A binder for this site on the DUF3800 domain-containing protein from Thermoproteaceae faces a mixed surface: greasy helical side chains, bordered by positive charges and polar loops. The chemical problem is to cover that surface without stranding polar groups away from water.

The target sequence: MYKSFVIVFIDESGLKDVCNCVALGAVAFASSRGATYLELGRHLVDNIKRMLRIGGELKWRAVKRRGNPEAVIALIEKAAELRYTAFHYKTPEGFLRELEELARDAALAVLDNQLLHGDLRPGFRYVERDSRRTPGIQLADVVAGYYRERLCGGRRVML

The starting design, a 90-residue minibinder: SLEETLDELKAQQEDTRAAIRVNEAFIDLGQVVFGSKIKKNAGDKKLVKKLKKEKKDNKKDGQAKQKALKKRNAELTAAIAATKAAIAAQ

Predicted starting complex, target first:
């Protein structure tokens, strides 16, 4: 009997800003065969970039600039489970707890290279990868950026 | 084993069904993207004609892919049924 493996890709938004509201964004793929994580999400990323005419790495800023971010998020949600959180950064331990929630059932978490700052060490199984070569992390960047704007939105998005 | 084959076929069908949902969403995204561009550039007839062709071609390509995916799904349904019958005959 075969069981699904969950592979979770995670990135952040706002960690290096002066504002203390940080978002974590993640995409989780369930695979019954333990597919290689380097190829998960590649077709999705390639097609989004082609449709929006993004020439470089898929990033939230590029999606936002090209328009239709809600349609892009809806598309990602058809292919993967979205996970996200936004919080005010206060301590490394608080950051790790938020990260552990996003990775809670991962057979492997694939983290952006710059996500673990200082000497932070999660208790779950993970690898660190460059987003330029990792489609899943590029998708996670879009999720993190989109939900940071929704959940951190300054003092409230007031018009 | 036949049971391992059945599990693999079921996994392939789940992947194919997911691809059907994703491809439908790609068709929808393309219609929104090109529709917005056409509206934004309504005063430029030459550009509007080009964008309308791209919108139509994108939908046609997506629909052709959808048809192929649905055919693959039907083939997997038949293969799963045949594999179940072979298991029952053991």

Every structure and outcome here is computed, and none has been tested experimentally. Each round makes replacements in the working design, the best binder so far.

## Round 1: D7I

D7, in the binder's first helix, rests against target Y2. The predicted outcome of D7I is no real change in binding. Isoleucine finds no steady partner, suggesting that the original contact contributes little, and D7 stays.

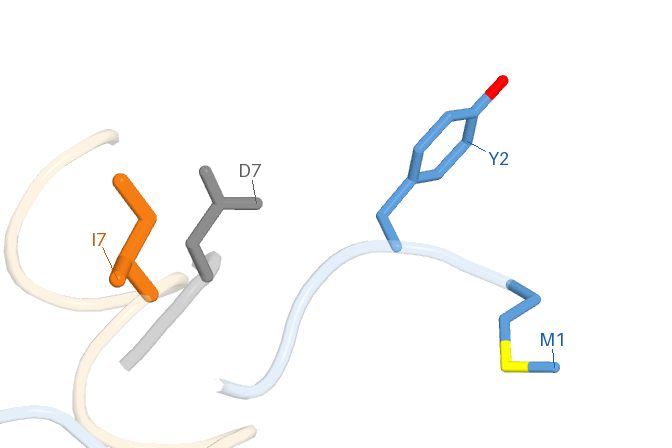
D7I beside target M1 and Y2, with the old side chain gray, the new one orange and target residues blue. The close-ups each come from a single predicted structure, whose polar contacts are dashed; the text follows the consensus of the predictions, so the two can differ.

## Round 2: K37R

Binder K37 sits near a like charge, target R53. Bearing K37R, the binder is predicted to bind far more strongly. Arginine remains near that charge, but now lies against R53 and hydrogen-bonds to the backbone of target M51, while binder V33 also meets M51. The broad, hydrogen-donating guanidinium probably gains enough to outweigh the repulsion. R37 is carried forward.

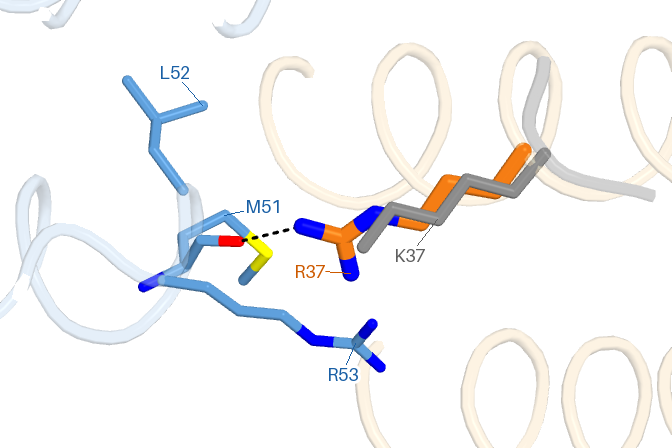
K37R with target M51, L52 and R53.

## Round 3: F26L

Binder F26 lies against target N47, M51 and L75. With F26L, the binder is computed to be comparable to the working design. Leucine keeps N47 and L75 but loses M51, so a smaller hydrophobe apparently does most of the job. F26 stays.

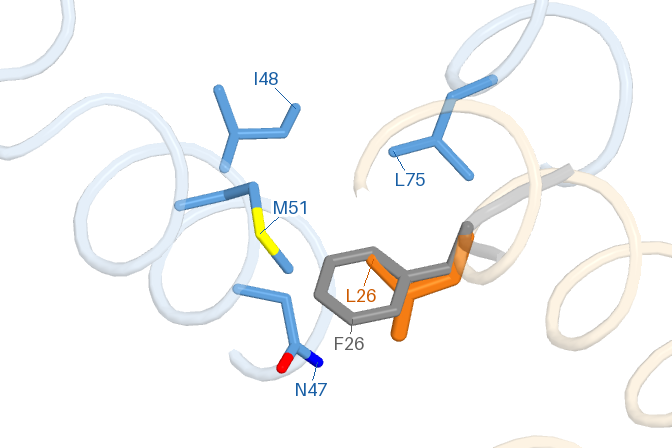
F26L with target N47, I48, M51 and L75.

## Round 4: L29F

Binder L29 touches target M51 and A71. Predicted affinity after L29F stands above that of the working design. The ring keeps both partners and adds target I48, L52, V72 and L75, probably filling the space between the target helices more completely. Neighboring contacts shift, with binder V33 gaining target L52 and binder A25 losing target L75. F29 is kept.

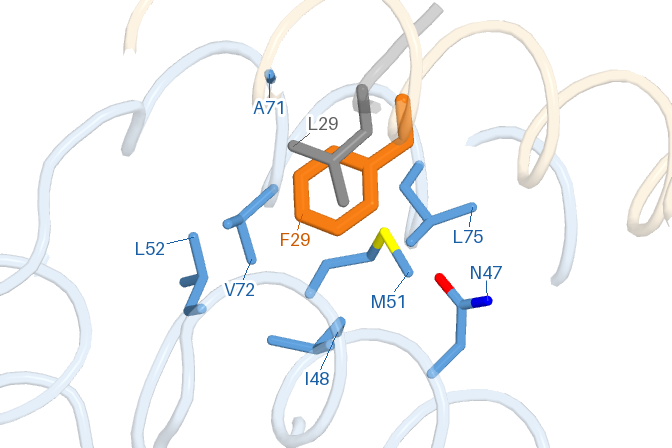
L29F among target I48, M51, L52, A71, V72 and L75.

## Round 5: R21E and F26H

Binder R21 hydrogen-bonds to the backbone of target K78, and binder F26 contacts target L44, N47 and L75. According to the prediction, the variant with R21E and F26H binds far worse. Glutamate has no steady contact, while histidine keeps the ring's partners and hydrogen-bonds to N47. Losing the backbone bond, placing a polar ring among leucines, or both could be responsible. Neither replacement is kept.

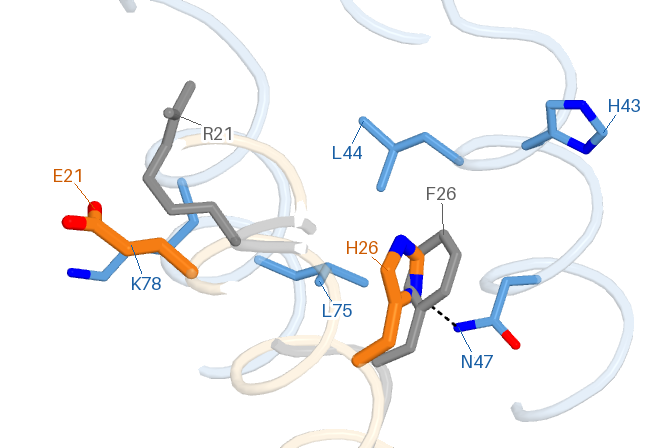
F26H and R21E with target H43, L44, N47, L75 and K78.

## Round 6: E14S and A25M

Binder E14 leans on target Y2, and binder A25 on target K78. The modelled outcome of E14S with A25M is a loss of binding. Serine lets go of Y2, methionine still reaches only K78, and binder V22 loses target A79. Either the shortening at 14 or the bulk at 25 may loosen the fit. The pair is dropped.

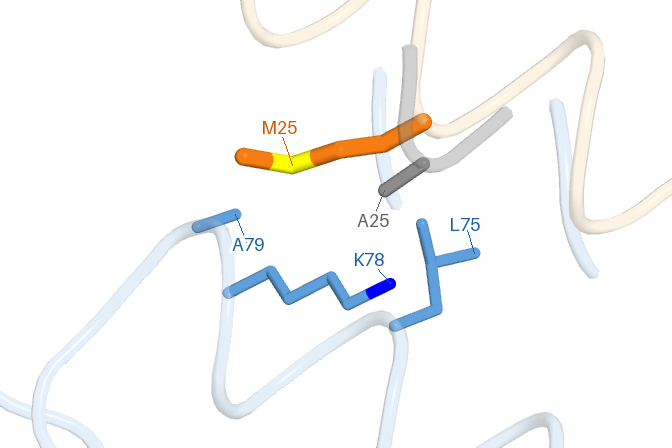
A25M with target L75, K78 and A79.

## Round 7: E14F and N58F

Binder E14 contacts target Y2, while N58, in the binder's second helix, only grazes target R50 and M51. Bearing E14F and N58F, the binder is expected to bind more strongly. F14 spreads across target Y2, S4, A30 and S32, and F58 settles on M51. Binder D15 gains a hydrogen bond to S32, although contacts with target L44 and I48 lapse. Added burial is a plausible cause, but the two rings' shares cannot be separated. Both are carried forward.

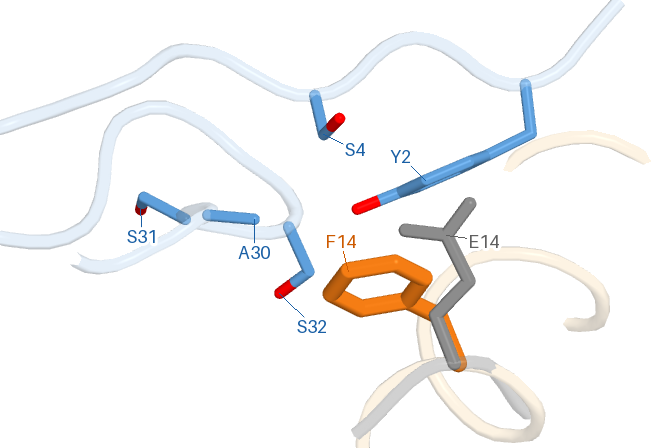
E14F with target Y2, S4, A30 and S32.

## Round 8: R37A

Binder R37 bonds to the backbone of target M51, close to target R53. Computed affinity after R37A falls below that of the working design. Alanine makes no steady contact, and a salt bridge from binder E8 to target R33 also goes. Relieving the repulsion seems not to repay these losses, even with a new hydrogen bond from binder S36 to target N68. R37 stays.

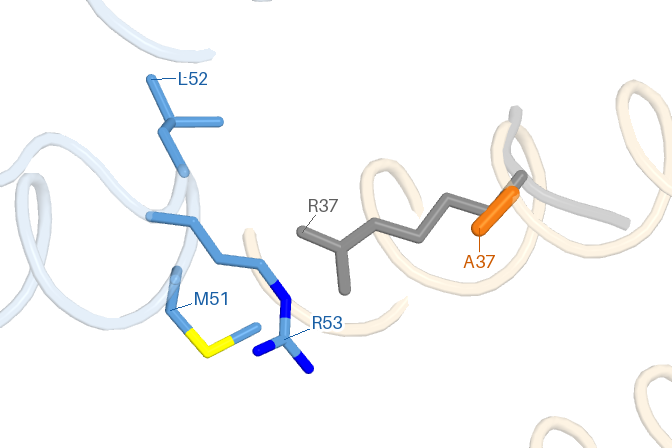
R37A with target M51, L52 and R53.

## Round 9: F14E and V22W

Binder F14 covers the patch around target Y2, and binder V22 touches target A79. The variant with F14E and V22W is predicted to bind far worse. Tryptophan meets target H43 and N47 instead, glutamate holds nothing steadily, and binder E8, K10 and D15 lose their contacts. This end of the helix appears to disengage, through the missing ring, the added bulk or both. Neither is kept.

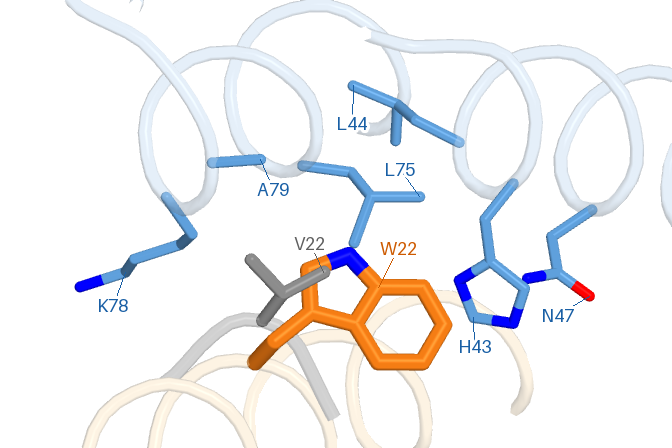
V22W with target H43, N47 and A79.

## Round 10: K10A and V33L

Binder K10 rests on target Y2, and binder V33 on target M51 and L52. The expected outcome of K10A with V33L is a loss of binding. Both new side chains keep the same partners, and binder F26 even gains M51, so the contacts do not explain the result. The working design is unchanged.

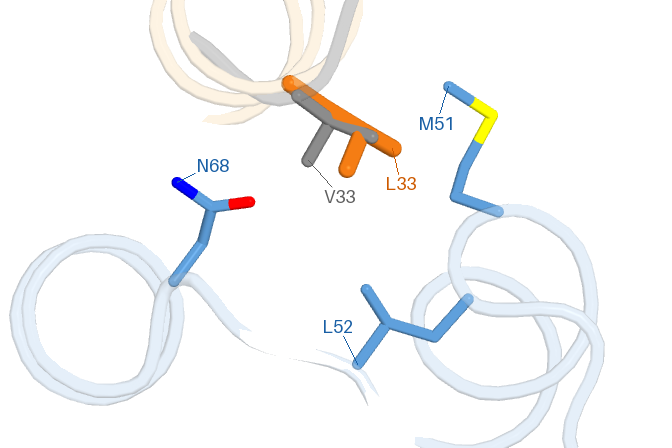
V33L with target M51, L52 and N68.

## Round 11: R37W and F58M

Binder R37 bonds to the backbone of target M51, a residue that binder F58 also touches. Bearing R37W and F58M, the binder is predicted to bind less strongly. Methionine keeps M51, while tryptophan lies on target R53 without the backbone bond. That loss is a reasonable suspect given R37A, though F58M may contribute. Both are set aside.

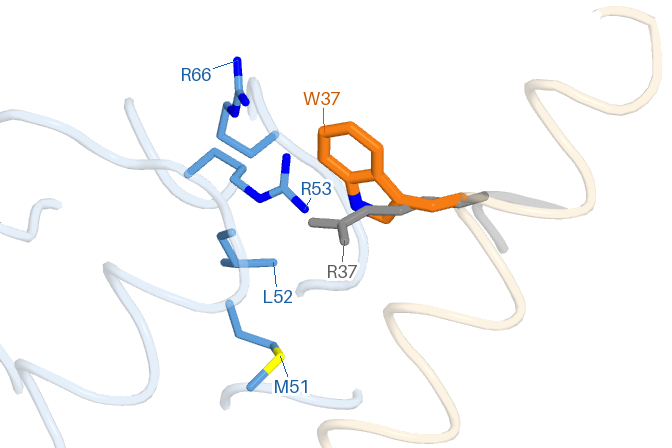
R37W with target M51, L52, R53 and R66.

## Round 12: K10Q and A25G

Binder K10 contacts target Y2, and binder A25 contacts target K78. With K10Q and A25G, the binder is a stronger predicted hit than the working design. Glutamine keeps Y2, and glycine only brushes target L75 and K78. Binder E24 now forms a salt bridge with K78, and binder F26 gains target H43 and L44. Glycine usually costs helix stability, but may here allow closer seating; glutamine could also help. Both are adopted.

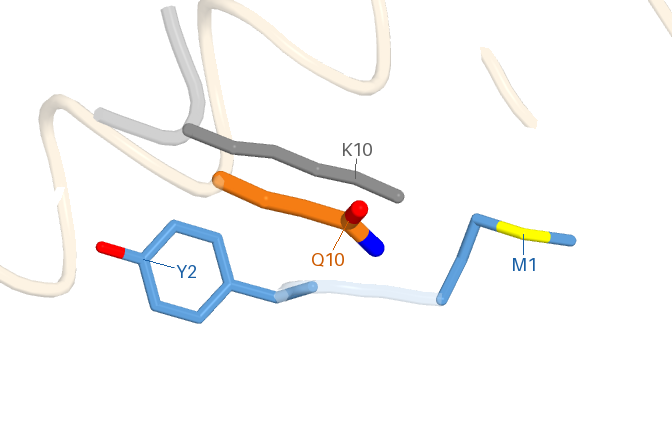
K10Q with target M1 and Y2.

## Round 13: V22F

Binder V22 sits against target A79. Modelled affinity after V22F stands below that of the working design. The ring leaves A79 for target H43, L44 and L75, while binder F26 loses H43 and L44 and binder F14 loses target S4. The new ring probably competes for space that F26 already uses. V22 stays.

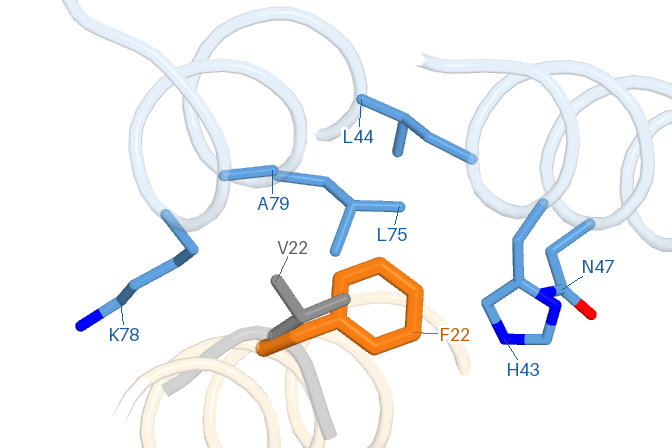
V22F with target H43, L44, L75 and A79.

## Round 14: F14V and V22I

Binder F14 spans target Y2, S4, A30 and S32, and binder V22 meets target A79. According to the prediction, the variant with F14V and V22I binds worse. Isoleucine keeps A79, but valine has no steady contact and binder D15 loses its bond to S32. Valine's short reach is the likelier cause, though it is not tested alone. Neither is kept.

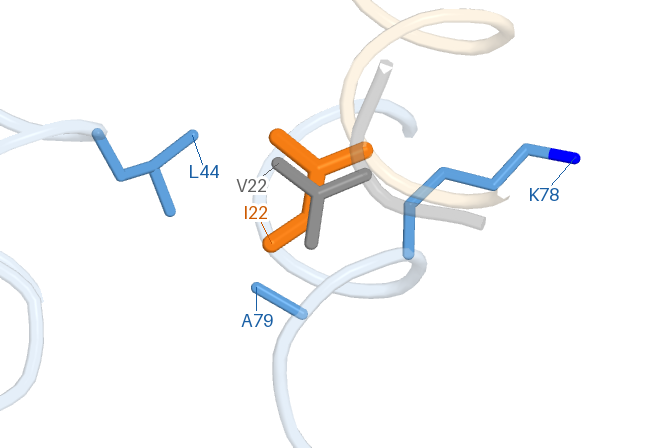
V22I with target L44, K78 and A79.

## Round 15: F14R and F29I

Binder F14 covers the patch around target Y2, while binder F29 nestles among target M51, L52, A71, V72 and L75. The predicted outcome of F14R with F29I is a large loss of binding. The variant cannot be placed reliably, so its contacts are unknown. Removing both rings plausibly takes away too much buried surface. Both phenylalanines stay.

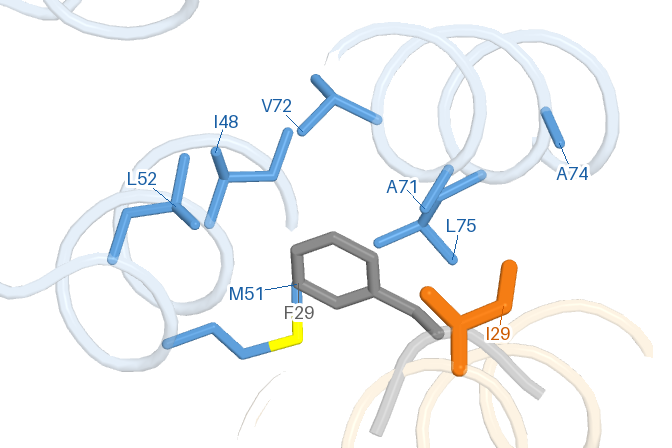
F29I with target M51, L52, A71, V72 and L75.

## Round 16: D15P and V33K

Binder D15 hydrogen-bonds to target S32, and binder V33 touches target M51 and L52. Bearing D15P and V33K, the binder is expected to bind far less strongly. No trustworthy bound arrangement emerges. Proline tends to break helices and lysine is costly to bury against hydrophobic residues, so either could be responsible. Neither is kept.

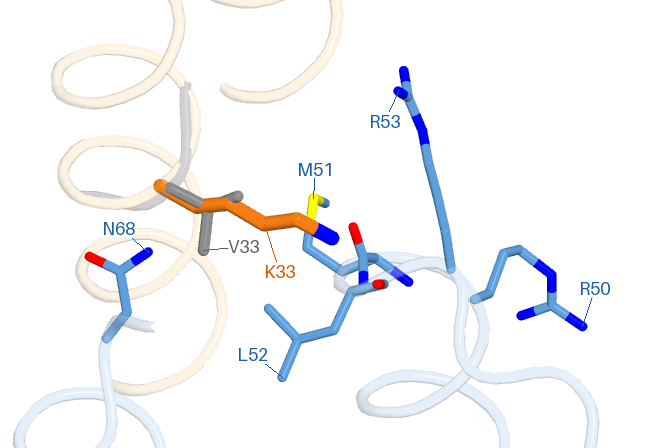
V33K, laid onto the earlier design's pose, with target R50, M51, L52, R53 and N68.

## What the target wants

The overall best design carries K10Q, E14F, A25G, L29F, K37R and N58F, and is predicted to bind far better than the start.

Its sequence: SLEETLDELQAQQFDTRAAIRVNEGFIDFGQVVFGSRIKKNAGDKKLVKKLKKEKKDFKKDGQAKQKALKKRNAELTAAIAATKAAIAAQ

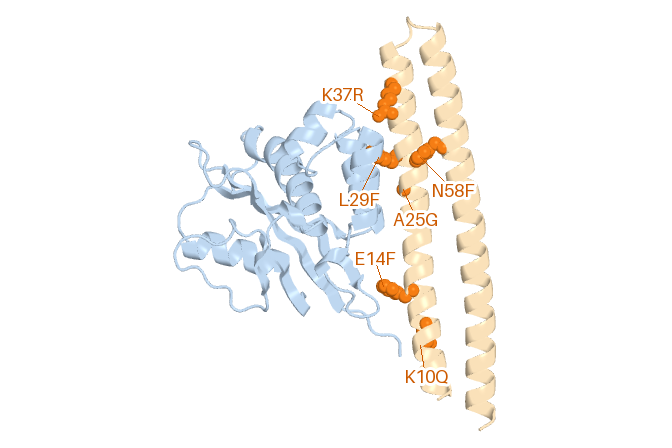
The final complex, with the target pale blue, the binder pale orange and side chains that differ from the start as orange spheres.

The predictions favor a helix that lays a hydrophobic face along the target's helices. The clearest preferences, each tested alone, are phenylalanine at binder position 29, reaching between target M51 and L75, and arginine at binder position 37, bonding to the M51 backbone despite the like charge nearby. Binder position 26 accepts phenylalanine or leucine, while position 22 does best with compact valine against target A79. Binder V33 completes this face over target M51 and L52.

Paired replacements support the rest less directly. On the binder, they favor phenylalanine at 14 over the target's Y2 patch together with phenylalanine at 58 on target M51, and glutamine at 10 together with glycine at 25.

The predictions argue against a large ring at binder position 22 and against giving up the backbone hydrogen bond at 37. With less certainty about individual causes, they also disfavor small or charged residues at 14, glutamate at 21, polar residues at 26 or 33, and proline within the binding helix.